Editing a minibinder against bovine alpha-tubulin N-acetyltransferase 1

The target, alpha-tubulin N-acetyltransferase 1 from Bos taurus: MEFPFDVDALLPERITVLDQHLRPPARRPGTTTPARVDLQQQIMTIVDELGKASAKAQHLPAPITSASRMQSNRHVMYILKDTSARPAGKGAIVGFLKVGYKKLFVLDDREAHNEVEPLCILDFYIHESLQRHGHGRELFQHMLQKERVEPHQLAIDRPSQKLLKFLNKHYNLETTVPQVNNFVIFEGFFAHQHPPARKLPPKRAEGDIKPYSSSDRESGLPQGW

The starting design, a 64-residue minibinder: GELTPAELKSVMFYAIVAIIARTKTREEALAAFEREYPEHADSNRNMFDINWDNMGPEAQARRI

The site has two main parts. In one, the binder's first and third helices gather Lys9, Phe13, Met47 and Ile50 around target Phe105, with Phe13 also reaching target His113 and Val180. In the other, the binder's fourth helix and tail meet a charged patch that includes target Arg69, Asp157 and Arg158. All structures and outcomes here come from a computer model, so they are plausible predictions that no experiment has checked.

1. M47L/R62E/I64Y is favored by the calculation over the start, and all three edits carry forward. Binder Arg62 sits near the like charge of target Arg69, whereas Glu62 forms salt bridges with target Arg69 and Arg158, though it lies close to Asp157. Leu47 rests on target Phe105 as methionine does, and binder residue 64 only grazes the target before and after. Charge pairing is a tempting explanation, but the binder also shifts, and no single edit can take the credit.

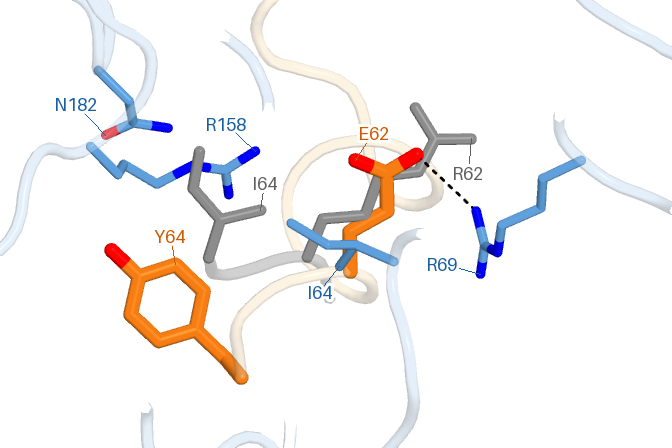
I64Y and R62E near target Ile64, Arg69, Arg158 and Asn182, with the old binder laid onto the new pose, old side chains in gray, new ones in orange and target residues in blue. Each close-up shows one of several predicted models, with close polar atoms joined by dashes; some don't hold up in repeat predictions, and the text doesn't count them.

2. Y64I, which restores the binder's original last residue, is disfavored. Tyrosine brushes target Pro61, Arg158 and Asn182, while isoleucine brushes only Pro61. The binder moves, and its Ile50 leaves target Glu115. This reversal suggests that Tyr64 contributes, although such light contacts hardly explain how.

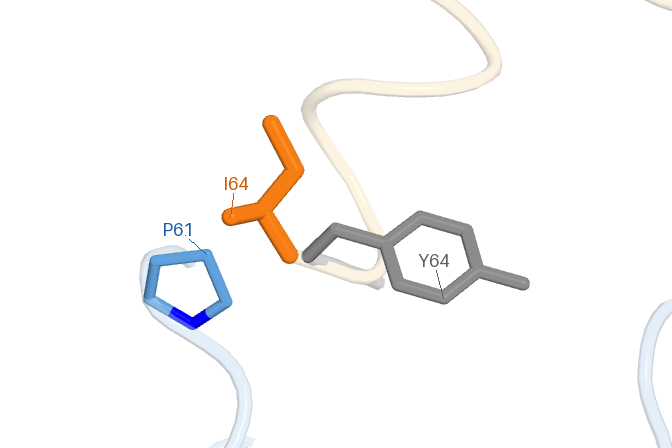
Y64I beside target Pro61, with the old binder laid onto the new pose.

3. The calculation favors H40Y, which joins the best design so far. Neither histidine nor tyrosine at this binder loop position keeps a contact with the target, so the interface does not explain the gain. An effect on the binder's own fold is one possibility.

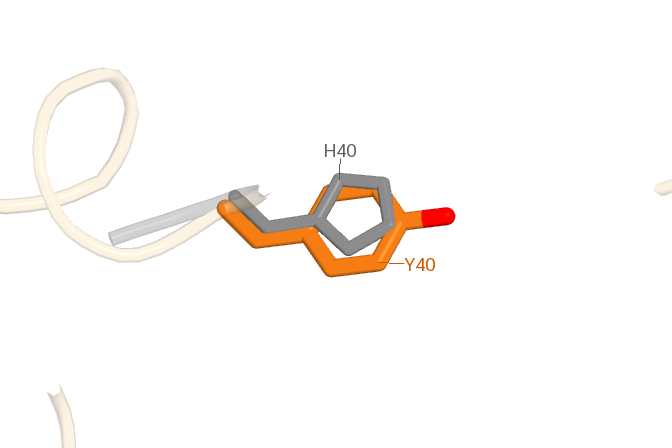
H40Y, with no target residue near enough to be drawn.

4. L47M is favored and carries forward, returning methionine to the third helix. Both side chains lie against target Phe105, and binder Lys9 now gains a hydrogen bond to the backbone of target His113. Flexible, unbranched methionine may fit the aromatic ring better than leucine. A successful group of edits can evidently include one worth undoing.

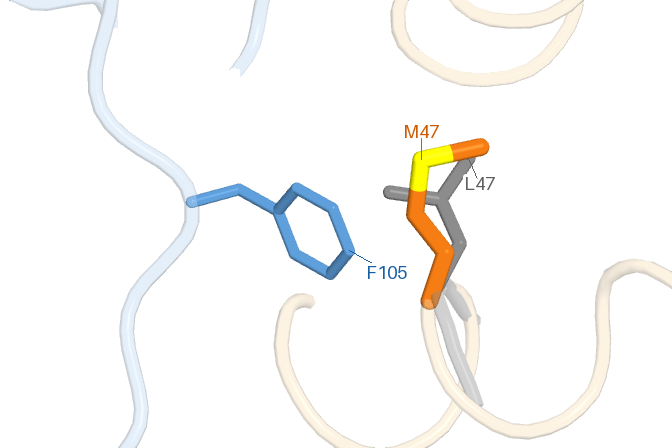
L47M against target Phe105.

5. Y64I, now tried alongside Tyr40 and Met47, is again disfavored. Isoleucine settles against target Pro61, whereas tyrosine has no lasting contact in this background. Elsewhere, binder Lys9 loses its new hydrogen bond and binder Tyr14 leaves target Val180, losses that may outweigh the local packing.

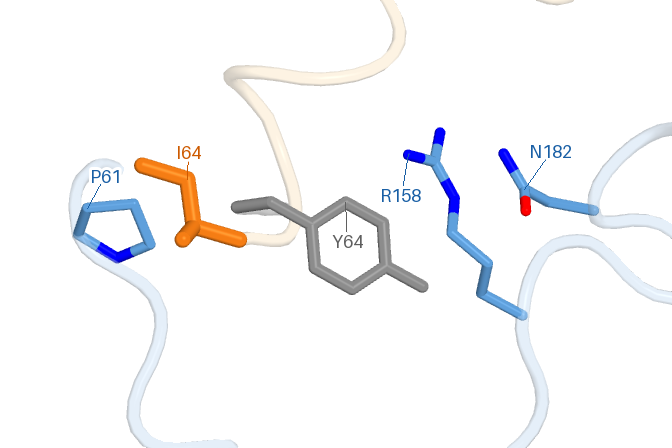
Y64I with target Pro61, Arg158 and Asn182.

6. The calculation disfavors S10H/E62R. In the first helix, His10 keeps serine's hydrogen bond to target His113 and also packs against it. Arg62 trades glutamate's salt bridges for one with target Asp157, and lies against target Ile64 and the similarly charged Arg158. The binder shifts as well, and this design alone cannot assign the loss to either edit.

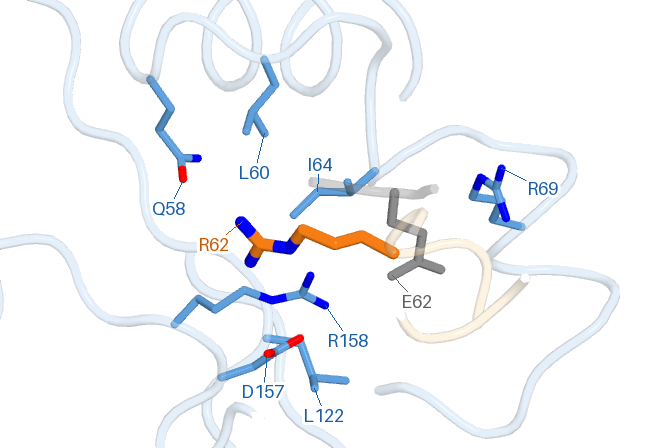
E62R among target residues including Ile64, Arg69, Asp157 and Arg158.

7. Y14L/A61Y/E62Y is strongly disfavored. Leu14 loses the packing that tyrosine makes on target His113 and Val180. In the fourth helix, Tyr61 reaches much farther than alanine, touching target Leu60, Ile64 and Tyr212 and hydrogen bonding to Asp157 and Arg158. Tyr62 gives up the salt bridges for hydrogen bonds to the backbone of target Glu218 and Ser219. The new contacts apparently fail to repay what is lost as the binder repositions.

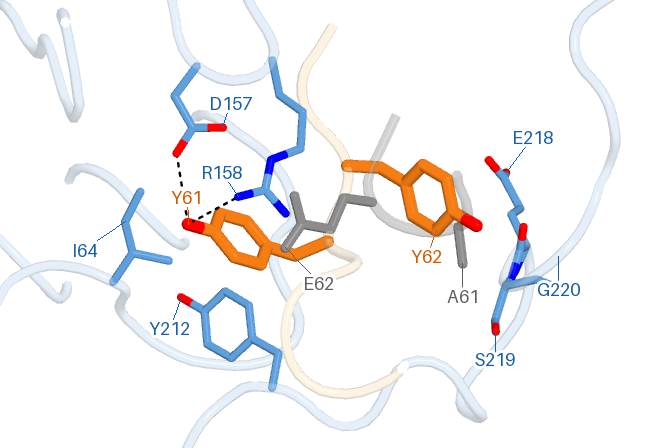
A61Y and E62Y with target residues including Asp157, Arg158, Tyr212 and Glu218.

8. S10H on its own is strongly disfavored by the calculation. Histidine again adds packing to the hydrogen bond with target His113, but the binder moves, separating its Tyr14 from target His113 and its Val17 from target Val180. The larger side chain may unseat the first helix. Because the loss is milder in design 6, Arg62 may have softened it there.

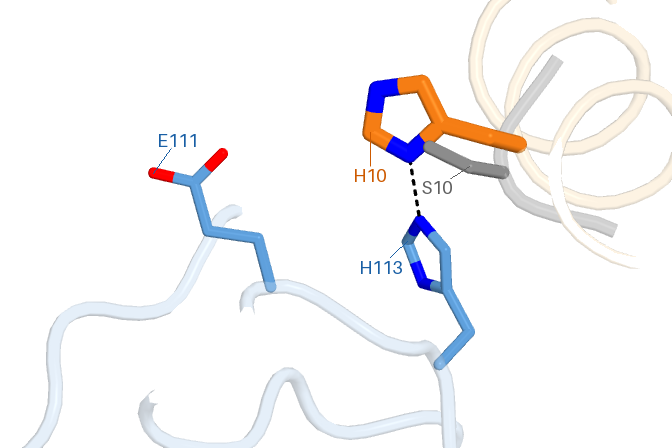
S10H beside target Glu111 and His113.

9. M55L, in the third helix, is disfavored. Methionine spans target Val180 and Asn181, while leucine reaches only Asn181. Contacts with target Arg158 also rearrange: binder Gln60 gains a hydrogen bond, Ala59 loses one, and Glu62 loses its salt bridge. Methionine's longer reach seems to suit this target loop.

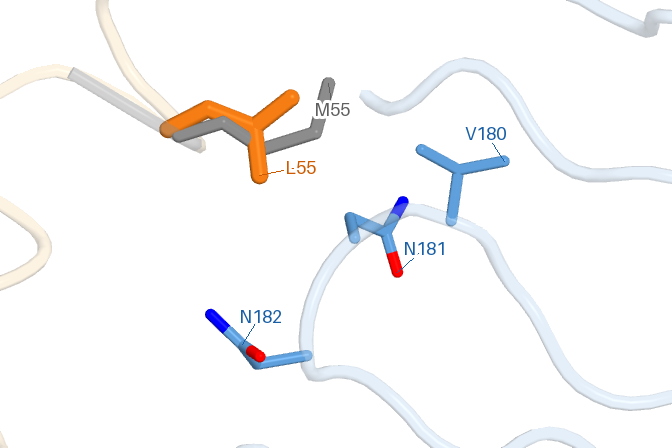
M55L next to target Val180, Asn181 and Asn182.

10. The calculation strongly disfavors S10N. Where serine simply hydrogen bonds to target His113, asparagine engages both its side chain and its backbone and also touches target Leu200. However, the binder shifts, its Phe13 leaving target Val180 and its Tyr14 leaving His113. In this background, extra polar contact appears to cost aromatic packing.

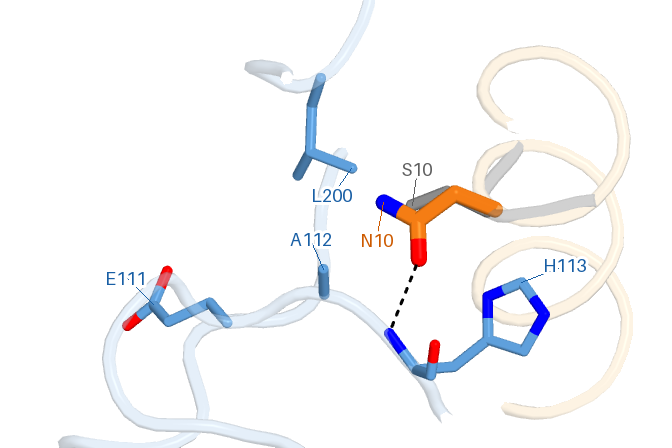
S10N with target Glu111, Ala112, His113 and Leu200, the old binder superposed on the new pose.

11. E62Q is neither favored nor disfavored, so Glu62 stays. Neutral glutamine replaces the salt bridges with a hydrogen bond to target Arg158 and removes the repulsion from target Asp157, changes that may cancel. Binder Lys9 also loses its hydrogen bond, which cautions against blaming that loss for other setbacks.

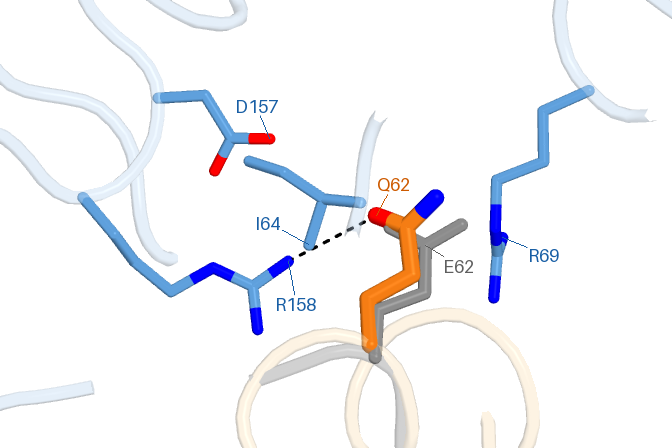
E62Q with target Ile64, Arg69, Asp157 and Arg158, the old binder superposed on the new pose.

12. F13W is strongly disfavored. Tryptophan touches the same target residues as phenylalanine, namely Phe105, His113 and Val180, but the binder is displaced and its Tyr14 and Val17 both come off Val180. The space probably fits a single ring better than the bulkier indole.

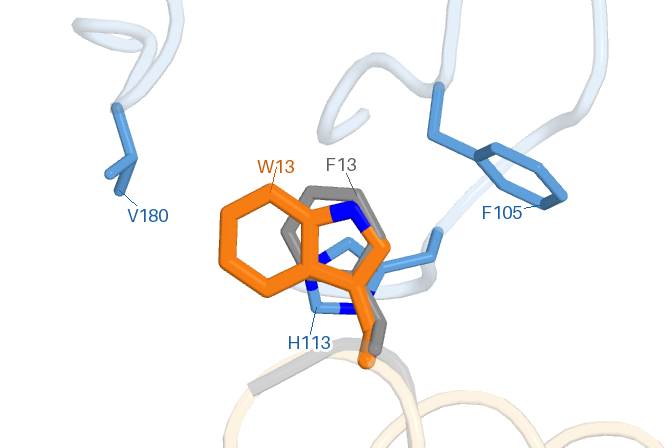
F13W among target Phe105, His113 and Val180, with the old binder laid onto the new pose.

13. M47Y is strongly disfavored by the calculation. Methionine lies against target Phe105, but with tyrosine the model cannot place the binder reliably, so no new contacts can be trusted. A rigid, hydroxyl-bearing ring may be too large for a spot that accepts methionine and leucine.

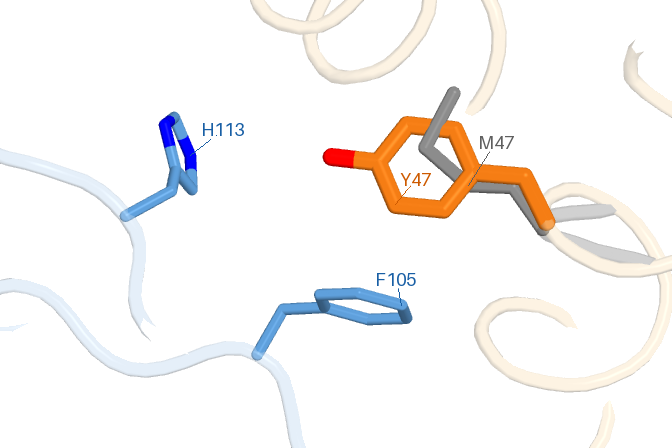
M47Y near target Phe105 and His113, with the old binder laid onto the new pose.

14. The calculation disfavors A59S/E62R. In the fourth helix, Ser59 keeps alanine's backbone hydrogen bond to target Arg158 and adds another through its hydroxyl. Arg62 again pairs with target Asp157 instead of the arginines, bringing its positive charge near Arg158. The effects of the two edits cannot be separated.

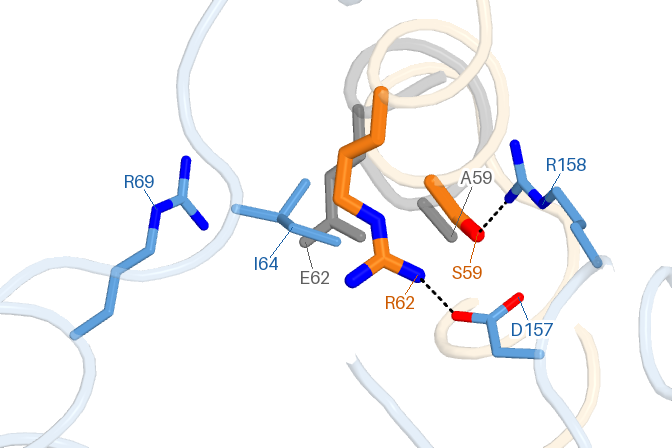
A59S and E62R with target Ile64, Arg69, Asp157 and Arg158.

15. N51I/E62R is favored and becomes the best design so far. Residue 51, in the third helix, only grazes target Phe105 as either asparagine or isoleucine. In a shifted pose, Arg62 forms a salt bridge with target Asp157, hydrogen bonds to the backbones of Asp157 and Arg217, and lies along target Ile64, Arg158, Asp216 and Arg217. This fit may offset the nearby positive charges. Since E62R also appears in disfavored designs, Ile51 may matter, though its contacts do not show why and it is never tested alone.

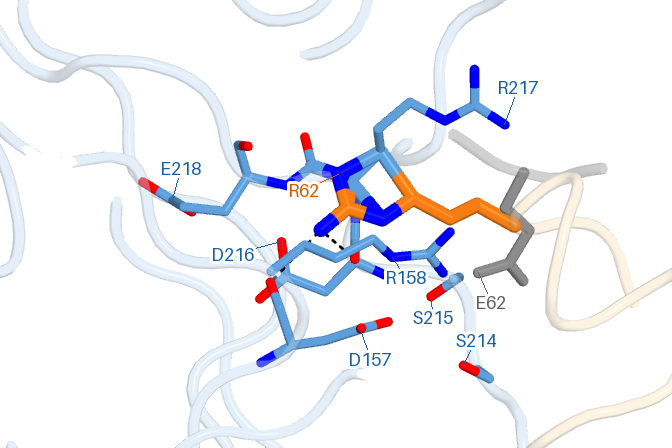
E62R with target Asp157, Arg158 and the stretch from Ser214 to Glu218.

16. Y64V is probably disfavored, and Tyr64 stays. The tyrosine now rests on target Arg69 and His75, both suitable partners for an aromatic ring, whereas valine lies against target Pro61. The binder shifts, taking its Arg62 away from target Arg158 and toward Arg69. The direction agrees with both Y64I designs.

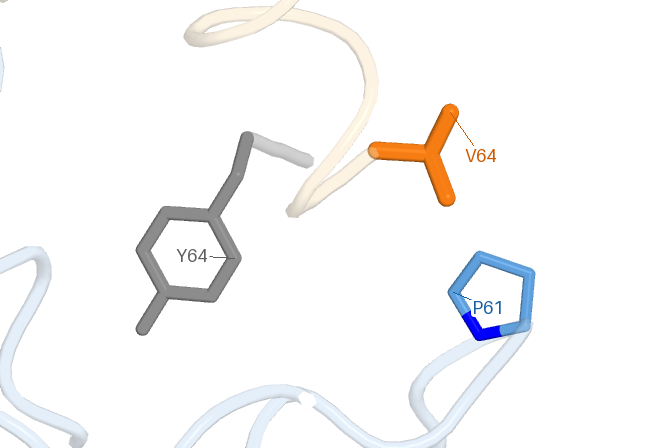
Y64V beside target Pro61, the old binder superposed on the new pose.

17. S10N/R63F/Y64V comes out about level in the calculation and is not kept. Asn10 retains a hydrogen bond to target His113 and adds one to the backbone of target Glu111. Phe63 packs against target Arg69, which Arg63 only brushes, and its backbone bonds to target Asn73. Val64 loses tyrosine's packing but makes a backbone hydrogen bond to target Lys102. Phe63 may stand in for the missing ring; in any case, edits disfavored singly can be tolerated in another combination and pose.

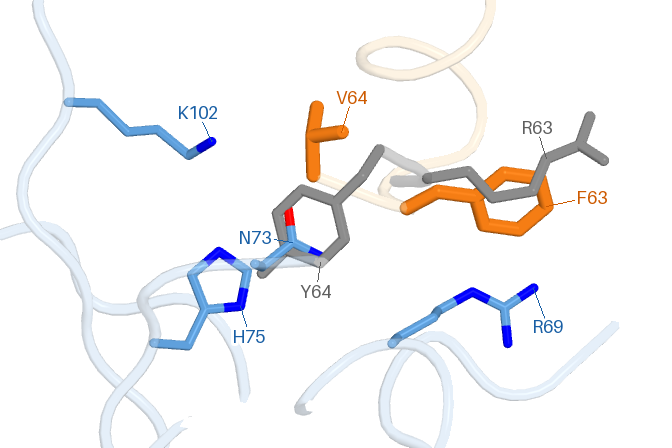
R63F and Y64V with target Arg69, Asn73, His75 and Lys102, the old binder superposed on the new pose.

The best design overall is design 15. It differs from the start by H40Y/N51I/I64Y, is strongly favored over it by the calculation, and has a confidently predicted interface.

Its sequence: GELTPAELKSVMFYAIVAIIARTKTREEALAAFEREYPEYADSNRNMFDIIWDNMGPEAQARRY

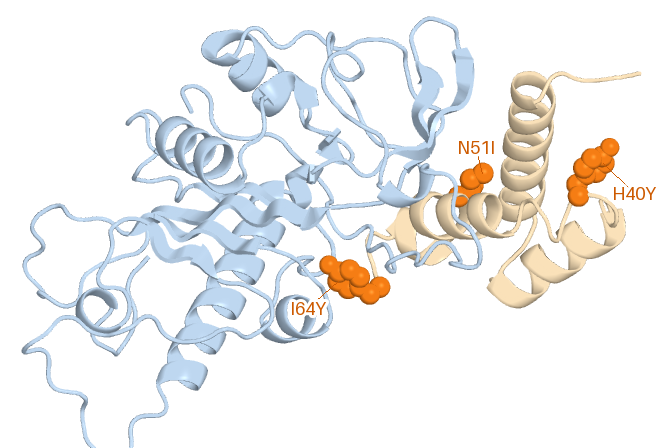
The whole final complex, with the target in pale blue, the binder in pale orange and side chains that differ from the start as orange spheres.

The predictions favor a binder that covers target Phe105, His113 and Val180 with closely fitted, largely nonpolar side chains: Phe13 and Tyr14 from the first helix, and Met47, Ile50 and Met55 from the third. Methionine is preferred to leucine at both 47 and 55. Around this core, binder Ser10, Asn46 and Asn54 supply hydrogen bonds to target His113, Glu115 and the Lys103 backbone, respectively.

At the charged patch, the backbones of binder Ala59 and Gln60 hold target Arg158. Binder position 62 suits a long polar side chain whose best charge depends on context: glutamate and glutamine fare alike, and arginine is favored together with Ile51. The predictions also favor tyrosine at binder position 64 and, for no reason visible at the interface, at 40.

The edits to avoid are larger rings at binder positions 13 and 47, enlarging Ser10 by itself, and swapping Tyr64 alone for a small branched side chain. Against this target, a new contact is seldom favored when it costs the first helix its packing on His113 and Val180.